# Reshaping a minibinder against a HIT family hydrolase

An arginine sits on a strand of this target, a HIT family hydrolase from Actinomycetes, with a tyrosine on one side and a pair of aspartates on the other. A helical minibinder of 92 residues was modelled against this patch and the neighbouring loops and helices. All structures and binding outcomes here were predicted in silico, with a model's interface score standing in for measurement.

Target sequence: MSSVFTKIIDGELPARFVYRDDKVAAFLSIEPIRYGHVLVVPVEEVDRWTDVEPATWTHLNDVAQHVGRAIIEVFGSARAGYLIAGFEVPHAHIHVFPADDMGGYNLADTIPADQTDPEKMDDAAERLRAALDMGDL

Starting binder: SLEEALERFARNFFKYNNENVDFIARRTRKKIRKLRKKGEDVEEVKESFIKEKKRIMKGIRKAKRKNPGFELFEELAEEFLERLEELMEEVQ

Computed backbone of the complex, before any changes:
Amino acid sequence: MSSVFTKIIDGELPARFVYRDDKVAAFLSIEPIRYGHVLVVPVEEVDRWTDVEPATWTHLNDVAQHVGRAIIEVFGSARAGYLIAGFEVPHAHIHVFPADDMGGYNLADTIPADQTDPEKMDDAAERLRAALDMGDL
Amino acid sequence: SLEEALERFARNFFKYNNENVDFIARRTRKKIRKLRKKGEDVEEVKESFIKEKKRIMKGIRKAKRKNPGFELFEELAEEFLERLEELMEEVQ
């Protein structure tokens, strides 16, 4: 049975994509730590990041770095957070999100999906897409 | 209302999928222009786009099957699939 991320990548479920190619996808988390929280995901469904093919792992991180730069540009945060957990969805994913301090590194303290502002979510995706379009990806 | 919620679901579903494929197409055209400026082959980039297109078409067809009798969803799905074919021509 496909993971929820595979279904998103295949267009079976909707998501706000900010980047996509045949190996890597990046889309907004529906329960973000704060607006601009992106999941960077390999198209191939691999459970643990330690099992991702080396070439794909390299590309995954190249995309994550560009996303982090875009996040800082768009949201003006002090940093872009970078975190891998992987306990809920068995499909490797890198969390990249706006962060101003260590308190911002808390995947347990998110905006619930039913409390997100869809206009802020749409705006975040649009601005991140525009910022990433200016880069070398 | 239930009717309003279903309509919002269908329209958002295709809004996001249309934004996704428009992004992919723009990126593909940009890559092709860069390769042509260097005098380099563009076939690998075009094949990558075809692969993405086929994957998305398959997913949309699955989503249609999960929403039987939902006329608005089916109409928007057919419009989306037709748009996806047009994007293939635009990326050359």

The binder's first helix ran along target residues 12 to 20 and also reached D122, R129 and D133. Its second helix faced target D10, E12, D22 and that arginine, R20. Each mutant was compared with the parent sequence, meaning the best design up to that point. Swaps always refer to binder positions.

## 1. F13N + E19Q + E52Y

This mutant underperformed badly in silico. In the parent sequence, binder F13 lay against target E12, L13 and P14, while E19 and E52 formed salt bridges with target R129 and R20. The swaps removed a broad nonpolar surface and both charges. The mutant could not be placed reliably, so the blame could not be divided.

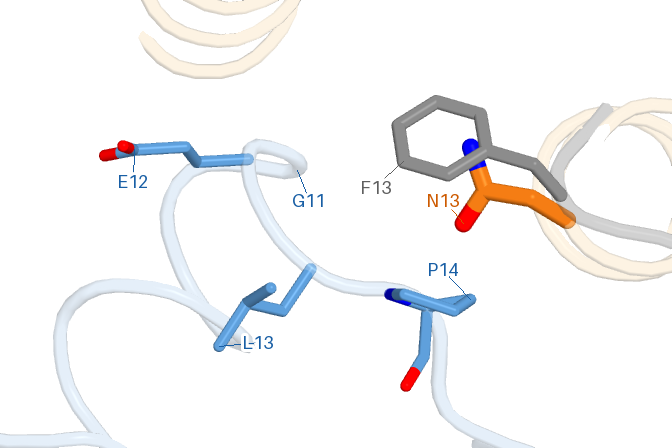
F13N, overlaid on the earlier pose, near target G11, E12, L13 and P14, with the old side chain gray, the new one orange and target residues blue. Dashes in these pictures mark polar contacts in a single prediction; the text follows the consensus of the predictions, so the two can differ.

## 2. N17K + F23Y

The calculation strongly disfavored this pair. Binder N17 had only grazed target G11, whereas lysine hydrogen-bonded to the backbone of G11 and L13. Tyrosine kept F23's contacts with target V18, Y19 and R129 and added a bond to the V18 backbone. These gains did not explain the loss, though polar groups do pay a price for leaving water.

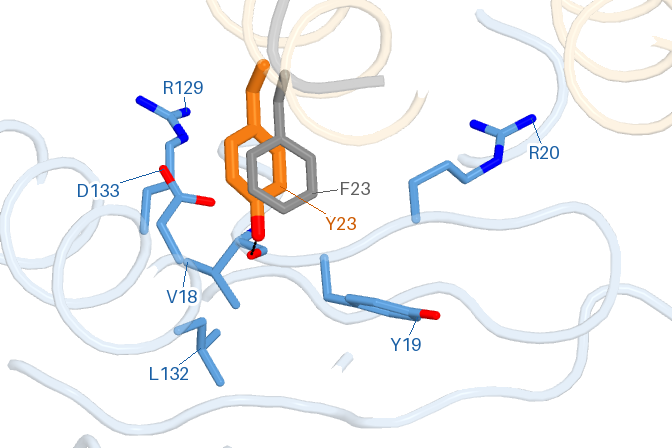
F23Y among target V18, Y19, R20, R129, L132 and D133.

## 3. N17L + R27F + S48R

These swaps were predicted to impair binding severely, and no dependable complex emerged. Binder R27 had rested on target Y19 and hydrogen-bonded to the L137 backbone, a bond that a phenylalanine side chain cannot make. Binder N17 and S48 had only brushed target G11 and D22, so their larger replacements may also have crowded the edges.

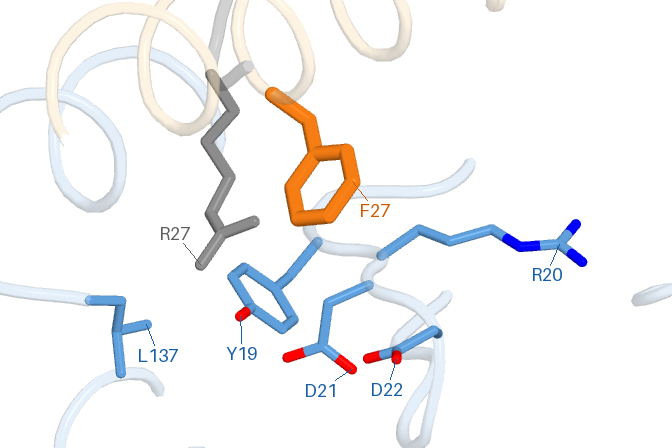
R27F beside target Y19, R20, D21, D22 and L137.

## 4. E19D + E52L

By the score, this mutant was far inferior, and its placement was uncertain. Aspartate shortened the binder side chain that reached target R129. Leucine removed the charge that paired with target R20, next to D22. Either change, or both, could have been responsible.

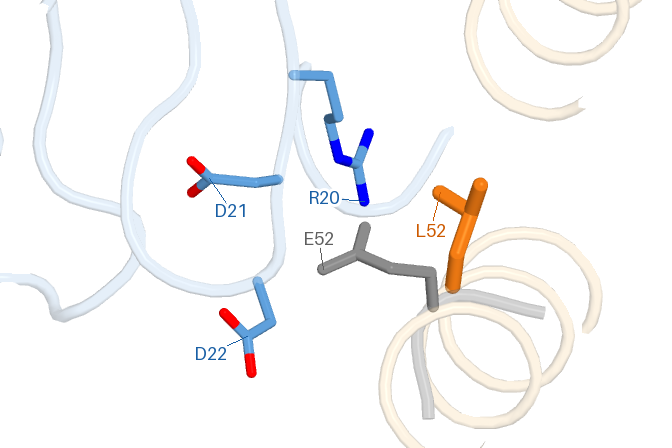
E52L, overlaid on the earlier pose, near target R20, D21 and D22.

## 5. E52R + G59R

Introducing these arginines was expected to hurt greatly. Position 52 now set a positive charge where glutamate had paired with target R20. Binder G59 had come close enough to target D10 for a hydrogen bond between backbones, which probably left little room for a side chain. The model settled on no trustworthy arrangement to check either idea.

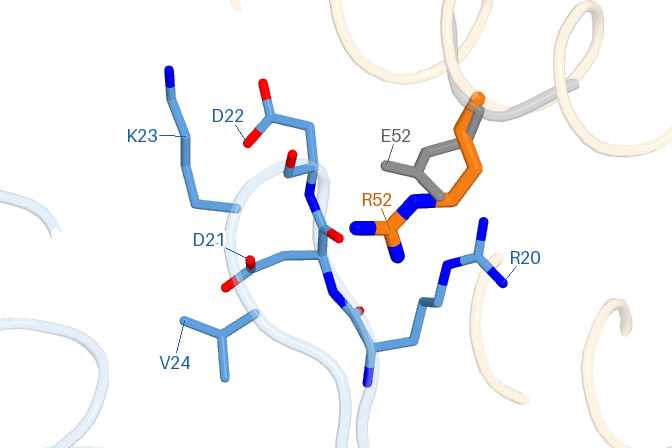
E52R, overlaid on the earlier pose, near target R20, D21, D22, K23 and V24.

## 6. Y16W + F23A + G59N

This combination fell far below the parent sequence in silico and lacked a credible binding position. Binder Y16 had lain against target P14 and R16, hydrogen-bonding to the latter, and tryptophan changed both its shape and its polar group. Alanine removed the ring covering target V18, Y19 and R129, while asparagine added bulk near target D10.

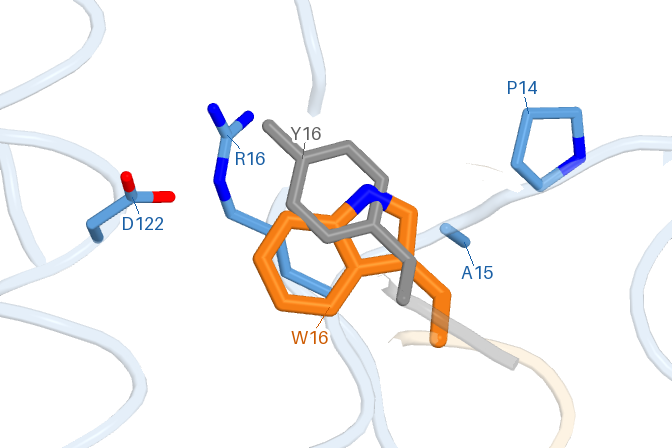
Y16W beside target P14, A15, R16 and D122.

## 7. F23Q + I24E

The pair was disfavored by the calculation. Glutamine hydrogen-bonded to target D133 and the V18 backbone and still touched R129, but it lost phenylalanine's packing against V18 and Y19. Glutamate stayed against target R20, as isoleucine had, without forming a salt bridge. Nonpolar coverage of this strand was probably worth more than the added polar bonds.

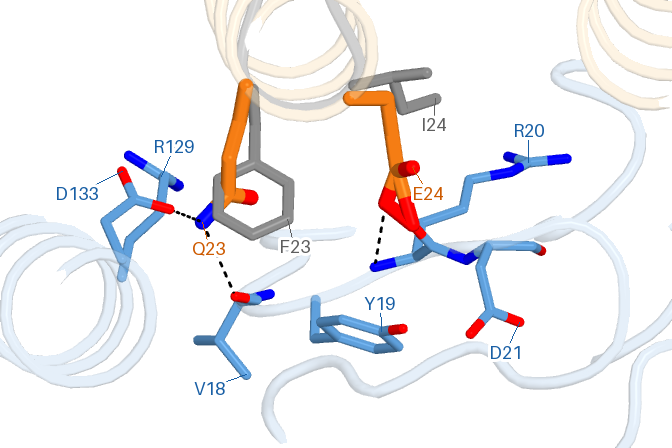
F23Q and I24E with target V18, Y19, R20, D21, R129 and D133.

## 8. F13Q + N20T + E52N

This mutant outperformed the starting design in silico and became the parent sequence. Glutamine kept F13's contact with target L13 and P14 while hydrogen-bonding to the backbone of G11 and E12. Threonine lay against target F17, as asparagine had. At binder position 52, a hydrogen bond and close contact with target R20 replaced the salt bridge, so that charge pair was dispensable here.

Binder N17 also gained a bond to the target G11 backbone, and R55 reached target V43. Exposed loop backbone is a natural partner for amide side chains, but no swap could be credited alone.

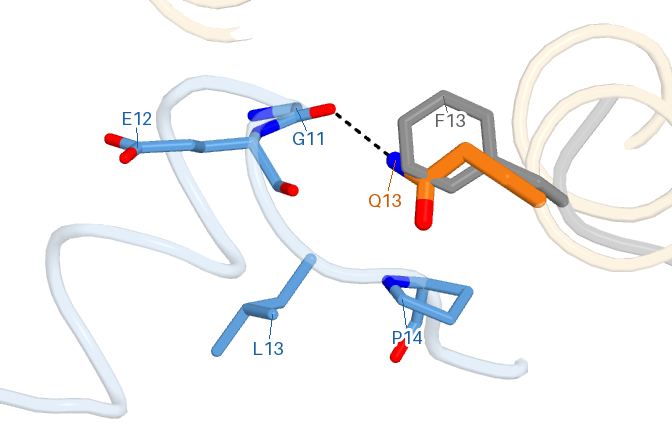
F13Q beside target G11, E12, L13 and P14.

## 9. N17S + I56T + I60V

A steep drop in binding was predicted, with no reliable docking. Serine may have been too short to keep binder N17's bond to the target G11 backbone. The isoleucines had only skimmed the target, I56 near I9, D10 and R20, and I60 near D10 and G11. Trimming them might have loosened the binder's own helix packing.

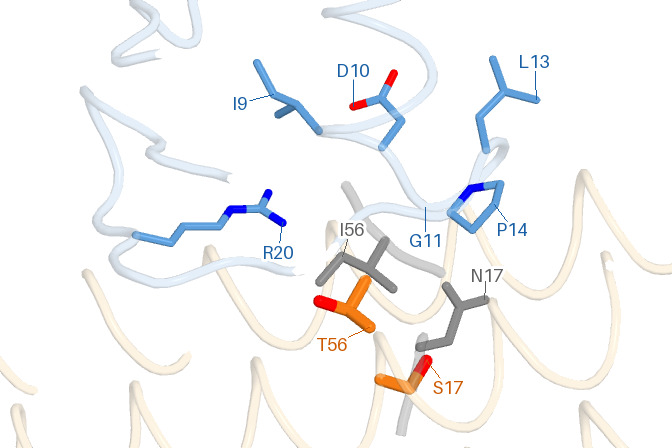
I56T and N17S with target I9, D10, G11, L13, P14 and R20.

## 10. E19D + K34R

These conservative swaps were expected to hurt. Binder K34 had scarcely reached target G135, and arginine gained a hydrogen bond to the D136 backbone. Aspartate, however, lost the salt bridge to target R129. As E19D had also featured in mutant 4, the shorter reach was the likelier cause.

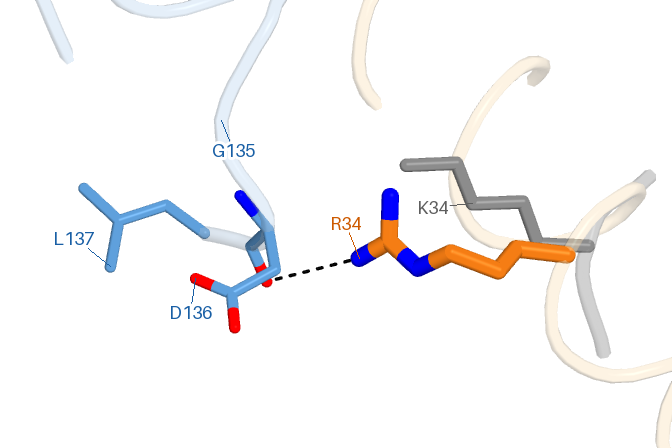
K34R near target G135, D136 and L137.

## 11. K15E + N17Q + K51Y

The calculation disfavored this mutant by a wide margin. Reversing the charge at binder position 15 broke the salt bridge to target D122, and binder Y16 lost its bond to that residue too. Tyrosine still touched target D22 but could not pair with its charge as K51 had. Q17 added a bond to the target L13 backbone, while binder Q13 lost its bond to G11. Removing lysines that faced acidic residues plausibly drove the decline.

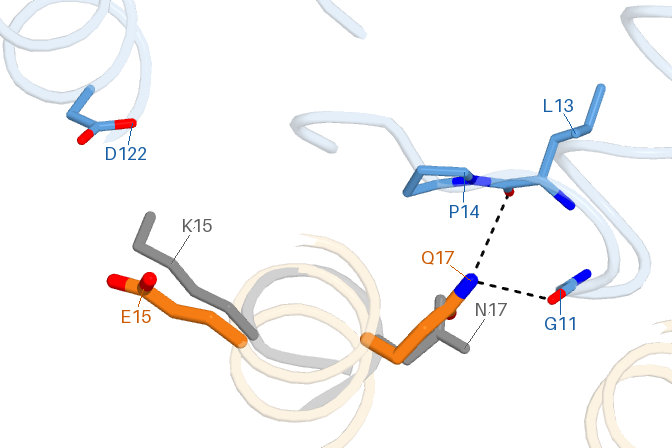
N17Q and K15E with target G11, L13, P14 and D122.

## 12. N52M + V91I

This mutant was superior by the score, and both swaps were carried forward. Methionine gave up asparagine's hydrogen bond to target R20 but spread across R20, D21 and D22. Position 91, on the binder's third helix, made no lasting target contact in either form, so methionine was the likelier contributor. Its flexible, unbranched chain may have fitted where leucine and tyrosine did not, though those came with other swaps. The gain came despite binder E19 losing its bridge to target R129.

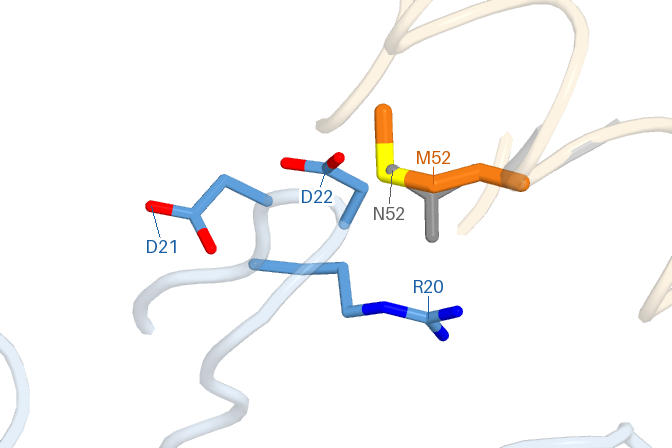
N52M beside target R20, D21 and D22.

## 13. Q13W + R27W

The tryptophans left predicted binding essentially unchanged and were not kept. W13 retained contact with target P14 and a bond to the G11 backbone, but let go of E12 and L13. W27 lay against target Y19, L132 and D133, exchanging arginine's D133 salt bridge for a hydrogen bond and losing the L137 bond. Binder E19 and K30 gained bridges to target R129 and D133, while N17 lost its G11 bond. Gains and losses apparently cancelled.

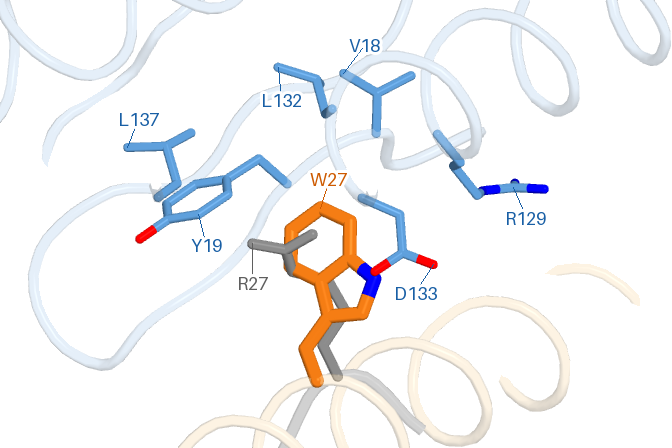
R27W among target V18, Y19, R129, L132, D133 and L137.

## 14. F23I + R26K + R27T

Together, these swaps were predicted to improve binding, and they entered the parent sequence. Isoleucine kept the ring's contacts with target V18, Y19 and R129 and extended them to F17 and R20. Threonine remained against target Y19, reached D21 and hydrogen-bonded to the R20 backbone.

The salt bridge to target D133 passed from binder R27 to K26, where arginine had made little contact, and binder E19 regained target R129. Compact, branched side chains may have let the helix sit more snugly on the strand, although their effects were not separated.

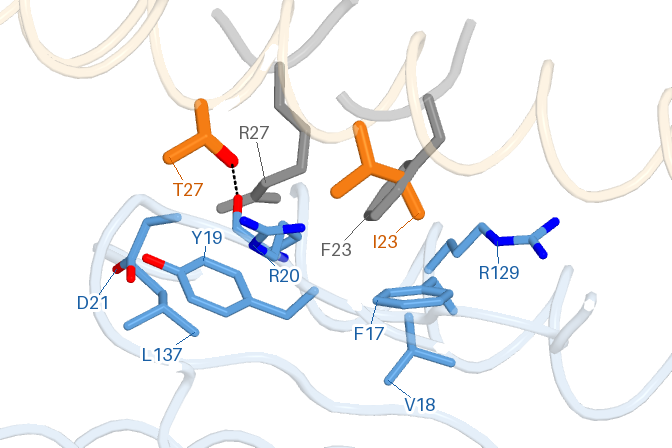
F23I and R27T with target F17, V18, Y19, R20, D21, R129 and L137.

## 15. I23F + I24G

The mutant underperformed sharply in silico. Restoring phenylalanine lost the contacts with target F17 and R20, and glycine left R20 almost untouched by position 24. Binder T27 also lost its hold on the target R20 backbone and D21. Since earlier parent sequences had accommodated F23, glycine probably contributed, both by removing packing and by destabilizing the helix.

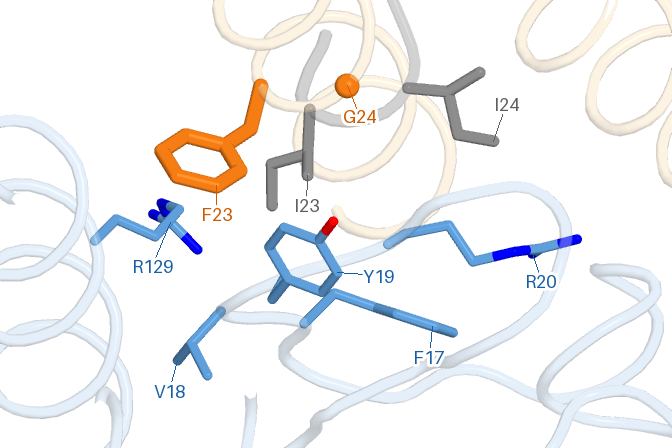
I23F and I24G with target F17, V18, Y19, R20 and R129.

## 16. K15Y + S48I + A63L

These more hydrophobic residues were expected to hurt substantially. Tyrosine lost K15's salt bridge to target D122 and found no stable replacement. Isoleucine still touched target D22 but lacked serine's hydrogen bond. Leucine met target E12, as alanine had, while binder Q13 lost its bond to that residue's backbone. Nonpolar bulk seemed a poor exchange at these acidic sites.

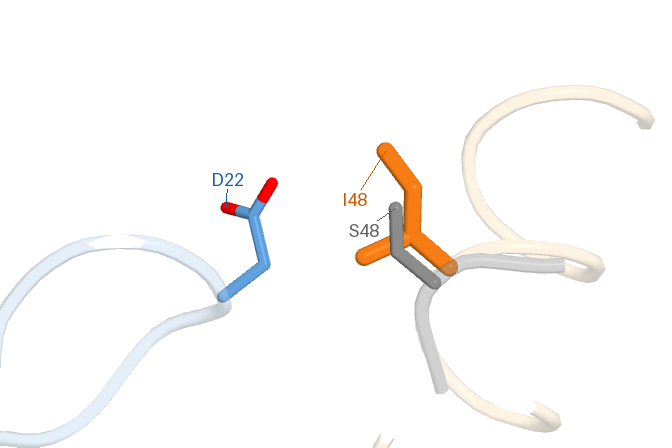
S48I beside target D22.

## 17. K30M + K66R

By the score, this mutant was about level with the parent sequence, which was retained. Methionine traded K30's bond to the target L137 backbone for contact with M134, and binder K26 lost its bridge to target D133. Arginine preserved K66's bridge to target E12 and added packing there, but remained near the like charge of target K7. These peripheral contacts appeared exchangeable.

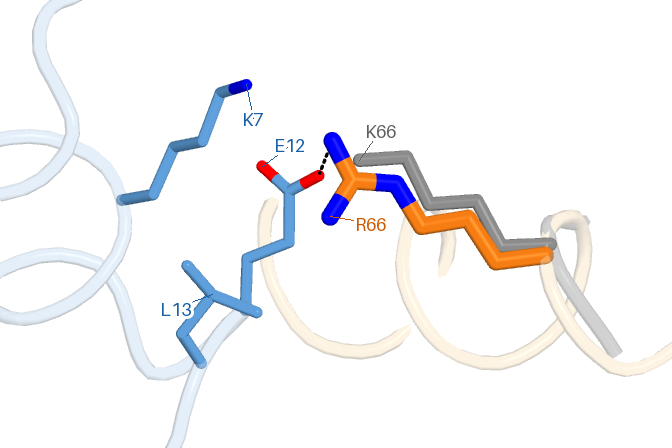
K66R near target K7, E12 and L13.

## What the predictions favor

The best design was mutant 14, predicted to bind far better than the start, with a confidently modelled interface. It carried F13Q + N20T + F23I + R26K + R27T + E52M + V91I.

Final binder: SLEEALERFARNQFKYNNETVDIIAKTTRKKIRKLRKKGEDVEEVKESFIKMKKRIMKGIRKAKRKNPGFELFEELAEEFLERLEELMEEIQ

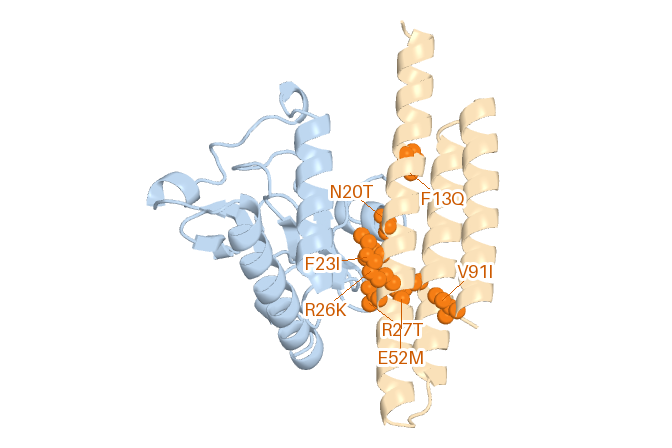
The final complex, with the target pale blue, the binder pale orange and side chains that differ from the start shown as orange spheres.

The predictions favored close coverage of the target from F17 to D22. Binder I23 and I24 supplied nonpolar packing, T20 and T27 supplied compact polar side chains, and flexible M52 lay across target R20, D21 and D22. At the target's G11 to R16 loop, they favored amides at binder positions 13 and 17 for backbone hydrogen bonds, with Y16 against target P14 and R16.

Around this centre, the preferred design matched charges: binder K15 with target D122, E19 with R129, K26 with D133, K31 with D22, R55 with D10 and K66 with E12. Binder S48 added a hydrogen bond to target D22.

Most swaps were tested in groups, so the warnings are inferences. The calculations argued against removing K15, shortening E19, replacing N17, making position 23 polar or tiny, putting glycine or glutamate at 24, and enlarging G59. Extra hydrogen bonds alone did not ensure better predicted binding, especially when they cost packing on the target's strand.